# Reading a nanobody interface on a RelE/ParE family toxin

A methionine sits among asparagines, lysines and glutamates on a mostly helical face of our target, offering a greasy contact in polar surroundings. The target is a bacterial RelE/ParE family toxin from a type II toxin-antitoxin system, and the binder is a nanobody (VHH).

Target sequence: MTYKIEILPSAWEDLKKIQDYYMIQFDLQTAKKVSNGIMNTIERLEDFPDSGSMTPDDWLNEQGYRMVISKKHVAIYRKIEDAIYIYHIADTQREYTKLFY

Starting nanobody: ELQLVESGGGLVQAGGSLTVSCAASGRSIGFDDMAWSRQAPGKERELVAGIDIVGFTDYADTVKGRFTISRDNAKNTLYLQMNSLKPEDTAMYYCAADRDGTTTGPNDYDYWGQGTQVTVSG

Modelled complex:
Amino acid sequence: MTYKIEILPSAWEDLKKIQDYYMIQFDLQTAKKVSNGIMNTIERLEDFPDSGSMTPDDWLNEQGYRMVISKKHVAIYRKIEDAIYIYHIADTQREYTKLFY
Amino acid sequence: ELQLVESGGGLVQAGGSLTVSCAASGRSIGFDDMAWSRQAPGKERELVAGIDIVGFTDYADTVKGRFTISRDNAKNTLYLQMNSLKPEDTAMYYCAADRDGTTTGPNDYDYWGQGTQVTVSG
């Protein structure tokens, strides 16, 4: 059985900001390729919910948070029962675990 | 695999309104850029309206201000509300989806429905 993906409002906001950034710095086509690439990586969690890596933050890992990477971006998620919740999407160069504090 | 089935087409008088729907199955459409395309007899297929995964919309100049694309991810359904219909809007309307963000033209979509006929008389 595949898992249901729930993209939380915070992660939707993060994705919109990423798309806006690439639209301004490059163009709309580039922005869409980036945002769709991130979403394709997230979608794979439907079939491979445990494919994510540990975060660099021990407490988040203890709470069940994991991460997947799409090129320069990370999506941070947690599996709860039969659903996967996407909490944040951020640049890999950012201190992305600080988004939870 | 994503399946798309359009419905809601029909005969309508010029100046009238009609909503067509595209029911998706096999996968959530929240992961796809979606579009409505149309093809009149003897004409090339043209892109009518698009909506991307973050909700950004775009419209052909010929329908701007009259048509509204929308998506309900909970119902896995795409909509096209068509107002102020004209005889030149008569066409087969197709739902389309693209995963990669690479569409450059009206035929660049990965998945297509069978279409629903809209006929505007008068």

Every structure and binding outcome here is computed rather than measured. Numbering runs sequentially along each chain and follows no antibody scheme. We compare each mutant with the current lead, the best design up to that point.

## 1. T103A

Binder Thr103, in CDR3, only grazes target Gln29. Should T103A be adopted, the target is predicted to be held more tightly. Ala103 also just brushes Gln29, so the contacts do not explain the gain. This mutant becomes the current lead.

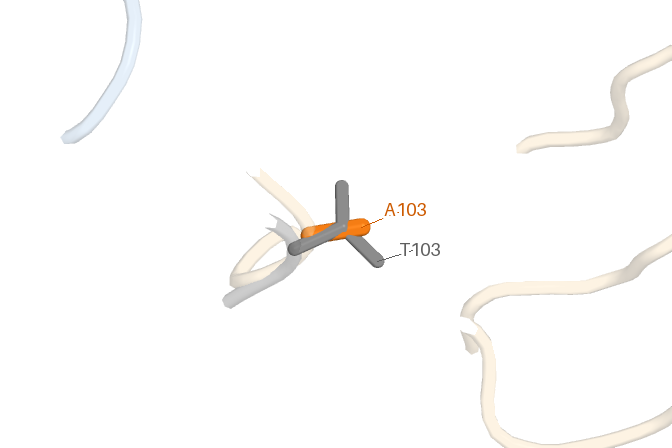
T103A, with the old side chain gray and the new one orange; target residues, blue in other close-ups, are too distant to appear. Each close-up shows one of several predicted models, with close polar atoms joined by dashes; the text follows the consensus of the predictions, so the two can differ.

## 2. D52T

Binder Asp52, in CDR2, hydrogen-bonds to target Gln19. The D52T variant is expected to bind more tightly than the current lead. Thr52 keeps the bond and packs against target Gln19 and Lys32, while binder Phe56 gains contact with target Met23. Threonine's methyl group probably improves the fit. We keep D52T.

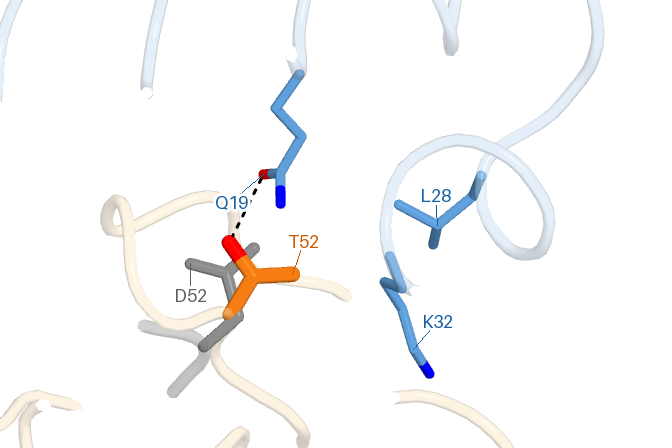
D52T beside target Gln19, Leu28 and Lys32.

## 3. F56I

Binder Phe56, in CDR2, rests on target Met23 and Leu28. For F56I, predicted affinity goes sharply down. Ile56 touches Met23 and Gln19 but misses Leu28, suggesting that the ring spans this hydrophobic patch better. Phe56 stays.

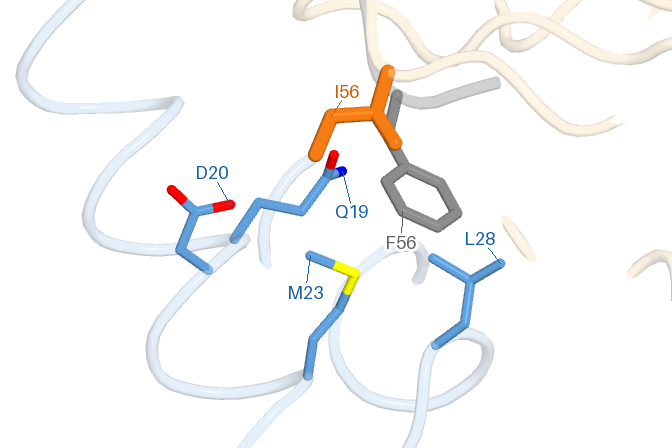
F56I with target Gln19, Asp20, Met23 and Leu28.

## 4. G101T

Binder Gly101, in CDR3, makes a backbone hydrogen bond to target Gln29. G101T is flagged for a large predicted loss of affinity. The mutant cannot be placed reliably on the target, so its contacts are unknown. The loop may need glycine's small size or backbone freedom, and we retain it.

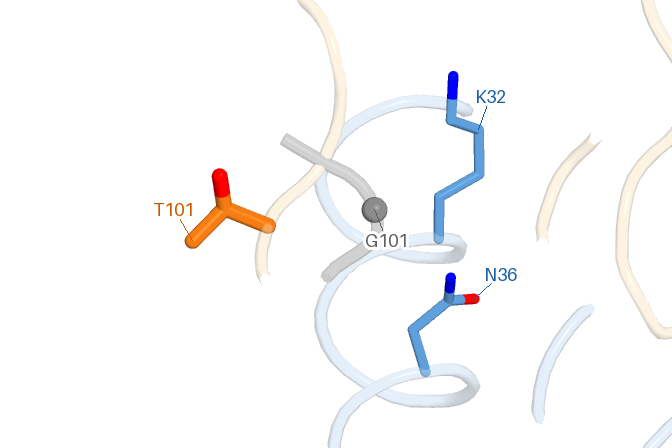
G101T laid onto the earlier design's pose, near target Lys32 and Asn36.

## 5. D100Q

Binder Asp100, in CDR3, hydrogen-bonds to target Asn40. With D100Q in place, the target is predicted to be held about equally tightly. Gln100 also bonds to Asn40, so the negative charge seems dispensable. The current lead stands.

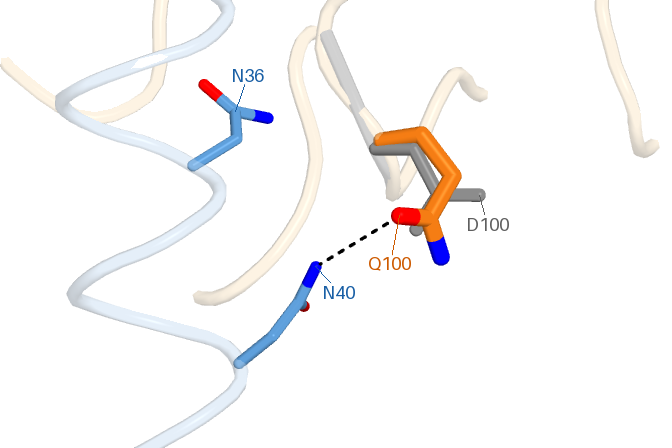
D100Q beside target Asn36 and Asn40.

## 6. D32F

Binder Asp32, in CDR1, has no lasting contact with the target. The D32F variant is expected to bind more tightly than the current lead. Phe32 finds no stable partner either, although binder Arg99 gains packing on target Asn40 and binder Asp98 loses a backbone bond to target Asn36. An indirect effect on loop shape is possible. D32F is carried forward.

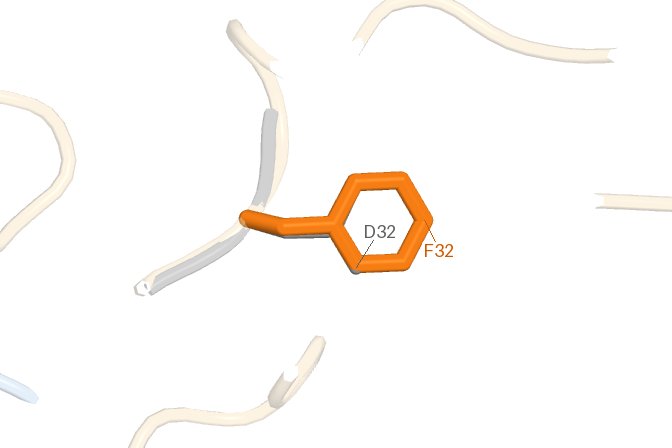
D32F, with no target residue near enough to draw.

## 7. V54E

Binder Val54, in CDR2, nestles against target Leu15, Lys16 and Gln19. For V54E, computed affinity drops steeply. No trustworthy pose emerges, but a carboxylate is plausibly costly where a small nonpolar group meets leucine. Val54 stays.

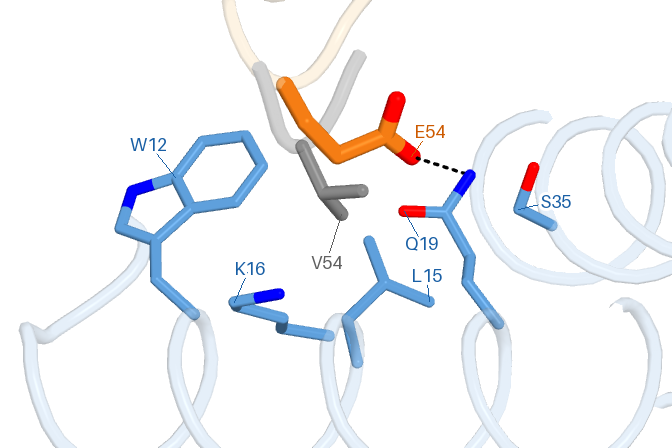
V54E with target Trp12, Leu15, Lys16, Gln19 and Ser35.

## 8. I53L

Binder Ile53, in CDR2, touches target Leu15, Ser35, Asn36 and Met39. I53L registers as roughly neutral for predicted affinity. Leu53 keeps all but Ser35, so either hydrophobic shape appears to serve. We stay with isoleucine.

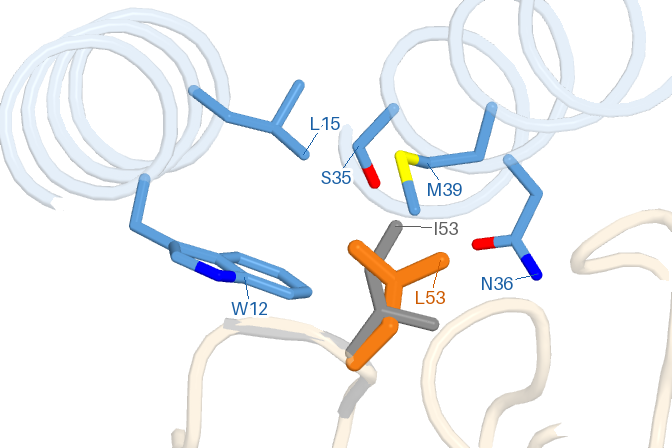
I53L among target Trp12, Leu15, Ser35, Asn36 and Met39.

## 9. T52S

Binder Thr52 hydrogen-bonds to target Gln19 and packs against it and Lys32. Should T52S be adopted, the target is predicted to be held more weakly. Ser52 keeps the bond but loses the packing, and binder Arg99 loses its salt bridge to target Glu43. This again points to the methyl group, and Thr52 remains.

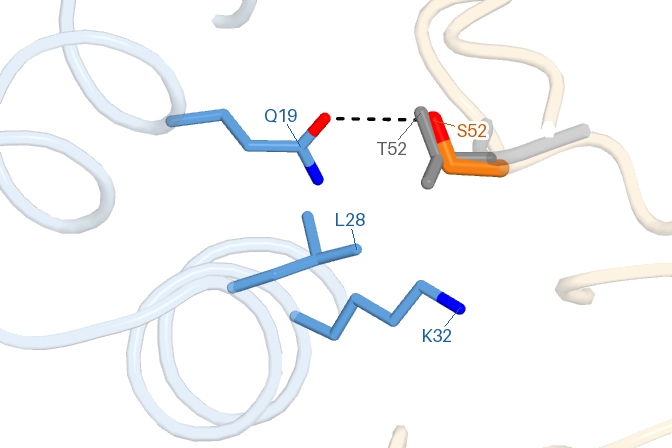
T52S beside target Gln19, Leu28 and Lys32.

## 10. T104H

Binder Thr104, in CDR3, leans on target Gln29. The T104H variant is expected to bind about as well as the current lead. His104 keeps that contact, and binder Ala103 adds a backbone bond to target Lys32. The position seems tolerant, but the mutation is not kept.

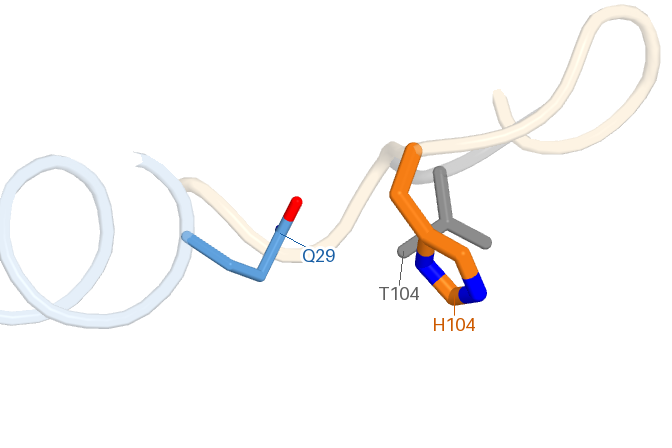
T104H next to target Gln29.

## 11. F31R

Binder Phe31, in CDR1, lies against target Ile5, Met39 and Glu43. For F31R, predicted affinity goes down. Arg31 forms a salt bridge with Glu43 but leaves Ile5 and Met39, and binder Arg99 loses contacts with target Asn36 and Asn40. The charge pair apparently cannot repay the lost hydrophobic packing. Phe31 stays.

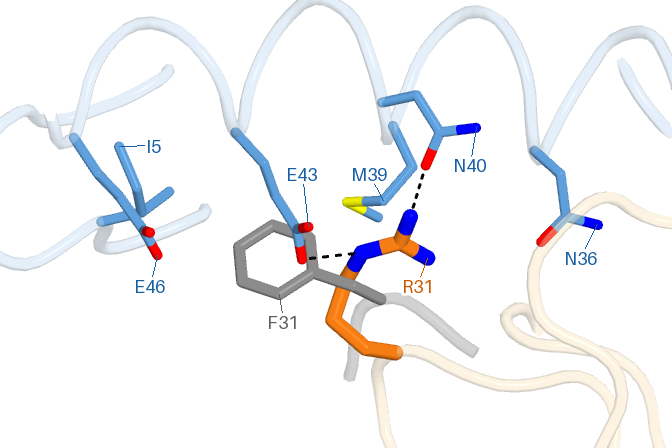
F31R with target residues including Ile5, Met39 and Glu43.

## 12. D33A

Binder Asp33, in CDR1, hydrogen-bonds to target Asn36. D33A is flagged for a large loss in modelled affinity. Ala33 scarcely reaches Asn36, and binder Ile53 slips off target Leu15. New backbone bonds from CDR3 seem unable to replace the aspartate's hydrogen bond. We retain Asp33.

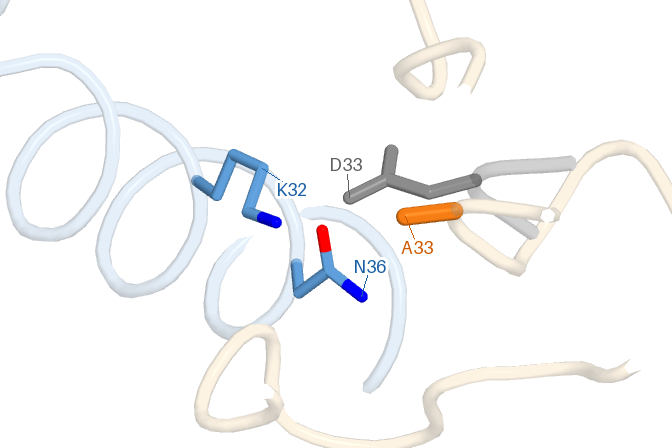
D33A near target Lys32 and Asn36.

## 13. F56I

F56I returns, now in a lead carrying D32F, where binder Phe56 still covers target Met23 and Leu28. With this mutation, the target is predicted to be held more weakly. Ile56 again trades Leu28 for Gln19, supporting the idea that the ring's reach matters. The current lead is unchanged.

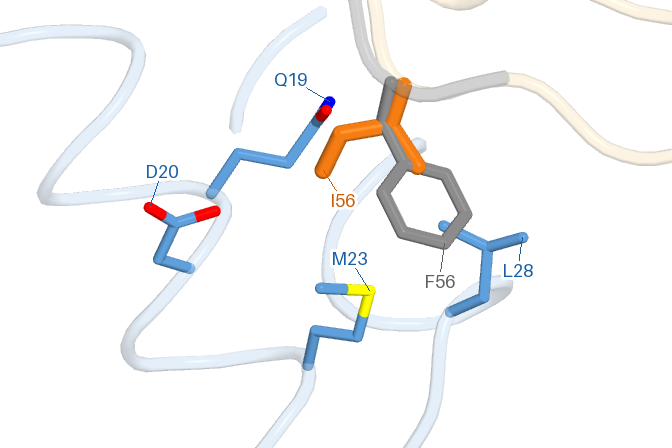
F56I beside target Gln19, Asp20, Met23 and Leu28.

## 14. V54S

Binder Val54 contacts target Leu15, Lys16 and Gln19. The V54S variant is expected to bind far less tightly than the current lead. Ser54 gains a hydrogen bond to Gln19, yet both it and binder Ile53 lose Leu15. Nonpolar cover for that leucine probably outweighs the extra bond. We keep valine.

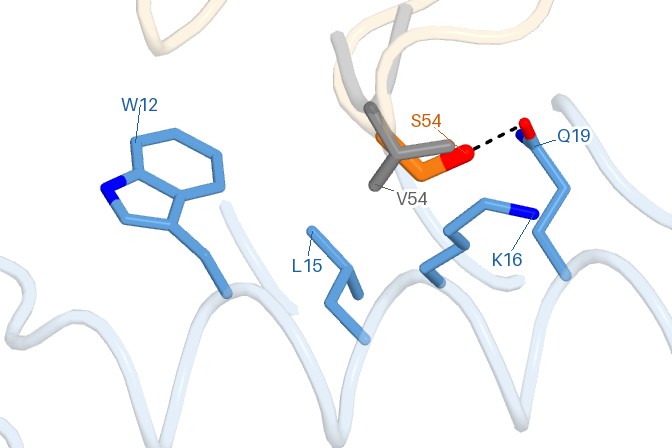
V54S with target Trp12, Leu15, Lys16 and Gln19.

## 15. F31K

The ring of binder Phe31 meets target Ile5, Met39 and Glu43. For F31K, computed affinity falls sharply. Lys31 forms a salt bridge with target Glu46 but abandons Ile5 and Met39, and binder Arg99 loses its bonds to target Asn36 and Asn40. Charge again looks a poor substitute for the ring, which stays.

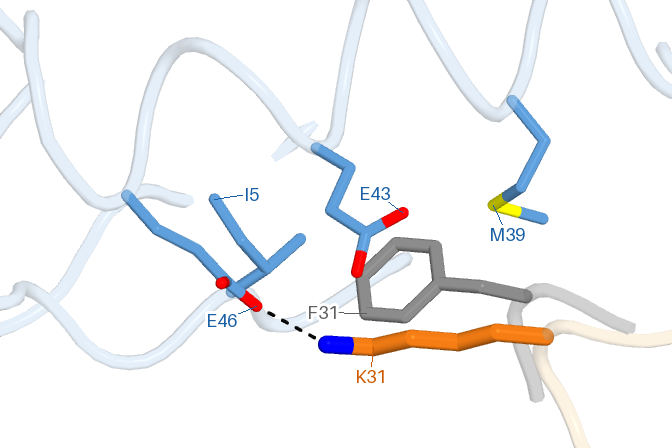
F31K among target Ile5, Met39, Glu43 and Glu46.

## 16. T102K

Binder Thr102, in CDR3, sits against target Lys33. T102K registers as making little difference to predicted affinity. Lys102 instead makes a backbone bond to target Gln29, while the backbone bond of binder Ala103 shifts from Gln29 to target Lys32. These exchanges may cancel. Thr102 remains.

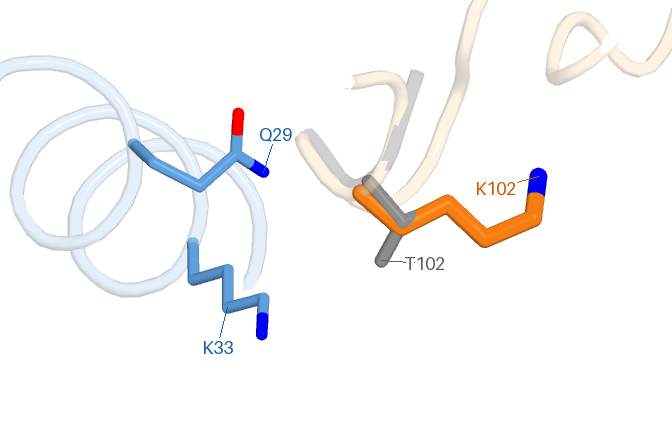
T102K near target Gln29 and Lys33.

## 17. D33Y

Binder Asp33 holds target Asn36 through a hydrogen bond. Should D33Y be adopted, a weaker hold is predicted. Tyr33 gives up that bond to lie against target Lys32, and binder Ile53 trades target Leu15 and Ser35 for Trp12. Added bulk apparently cannot replace the polar pairing. Asp33 stays.

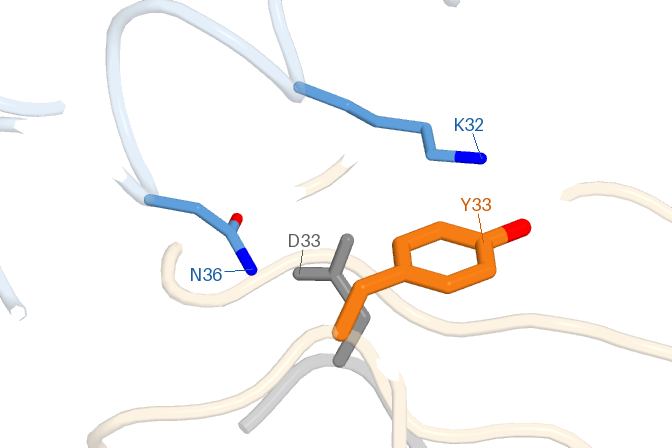
D33Y beside target Lys32 and Asn36.

## 18. G101P

Binder Gly101 has a backbone bond to target Gln29. The G101P variant is expected to bind much less tightly than the current lead. Pro101 loses that bond and presses on target Asn36 and Gly37, while binder Ile53 and Arg99 lose contacts with Asn36. Like threonine, proline may disturb a loop shape that glycine allows. We keep glycine.

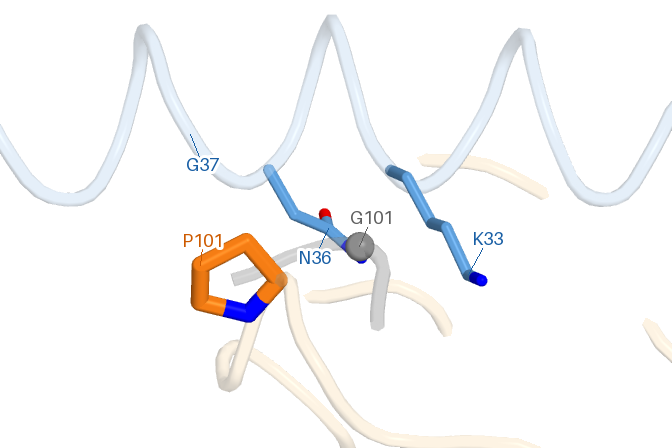
G101P, with the old binder laid onto the new pose, near target Lys33, Asn36 and Gly37.

## 19. D100L

Binder Asp100 is hydrogen-bonded to target Asn40. For D100L, predicted affinity is essentially flat. Leu100 only skims target Lys32, Lys33, Asn36 and Asn40, so even the hydrogen bond seems to contribute little. The mutation is not adopted.

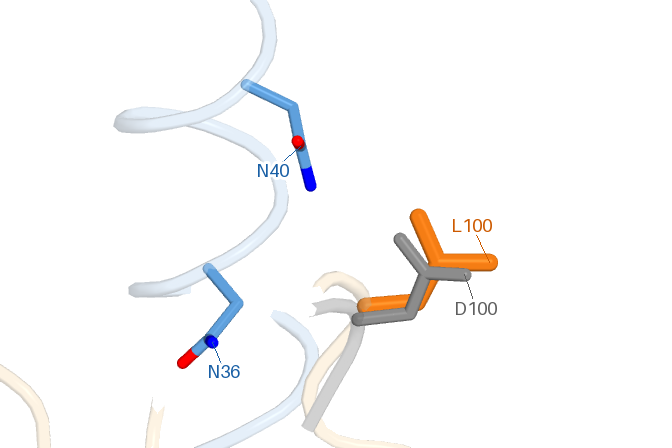
D100L near target Asn36 and Asn40.

## The final design and what the target wants

The best design overall is mutant 6, which carries D32F/D52T/T103A. It is predicted to bind far better than the start, and its interface is modelled with confidence.

Final sequence: ELQLVESGGGLVQAGGSLTVSCAASGRSIGFFDMAWSRQAPGKERELVAGITIVGFTDYADTVKGRFTISRDNAKNTLYLQMNSLKPEDTAMYYCAADRDGTATGPNDYDYWGQGTQVTVSG

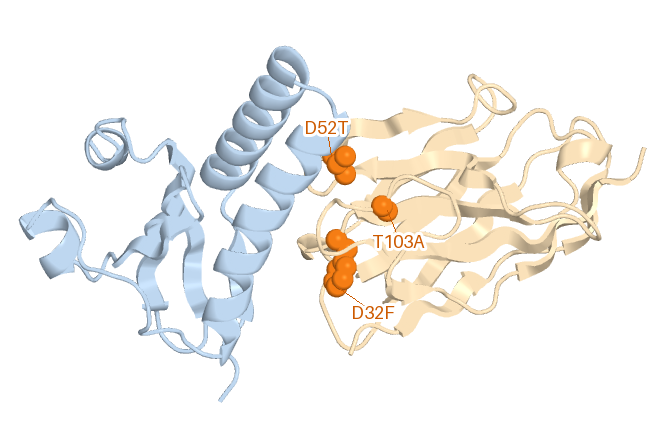
The whole final complex, with the target pale blue, the binder pale orange and the side chains that differ from the start as orange spheres.

The predictions favor hydrophobic cover from CDR1 and CDR2. Binder Phe31 covers target Ile5 and Met39, binder Phe56 spans target Met23 and Leu28, and binder Val54 meets target Leu15 alongside an isoleucine or leucine at 53. The favored polar partners are binder Asp33 for target Asn36 and binder Thr52, which both bonds and packs, for target Gln19. Binder Arg27 and Arg99 form salt bridges with target Glu43, though no mutant tests them.

Elsewhere in the binder, the predictions favor glycine at 101 and, for less clear reasons, phenylalanine at 32 and alanine at 103. Positions 100, 102 and 104 tolerate the substitutions tried. The changes to avoid, by these predictions, are positive charge at 31, polar or charged groups at 54, smaller side chains at 52 or 56, loss of the hydrogen bond at 33, and a bulkier or stiffer residue at 101.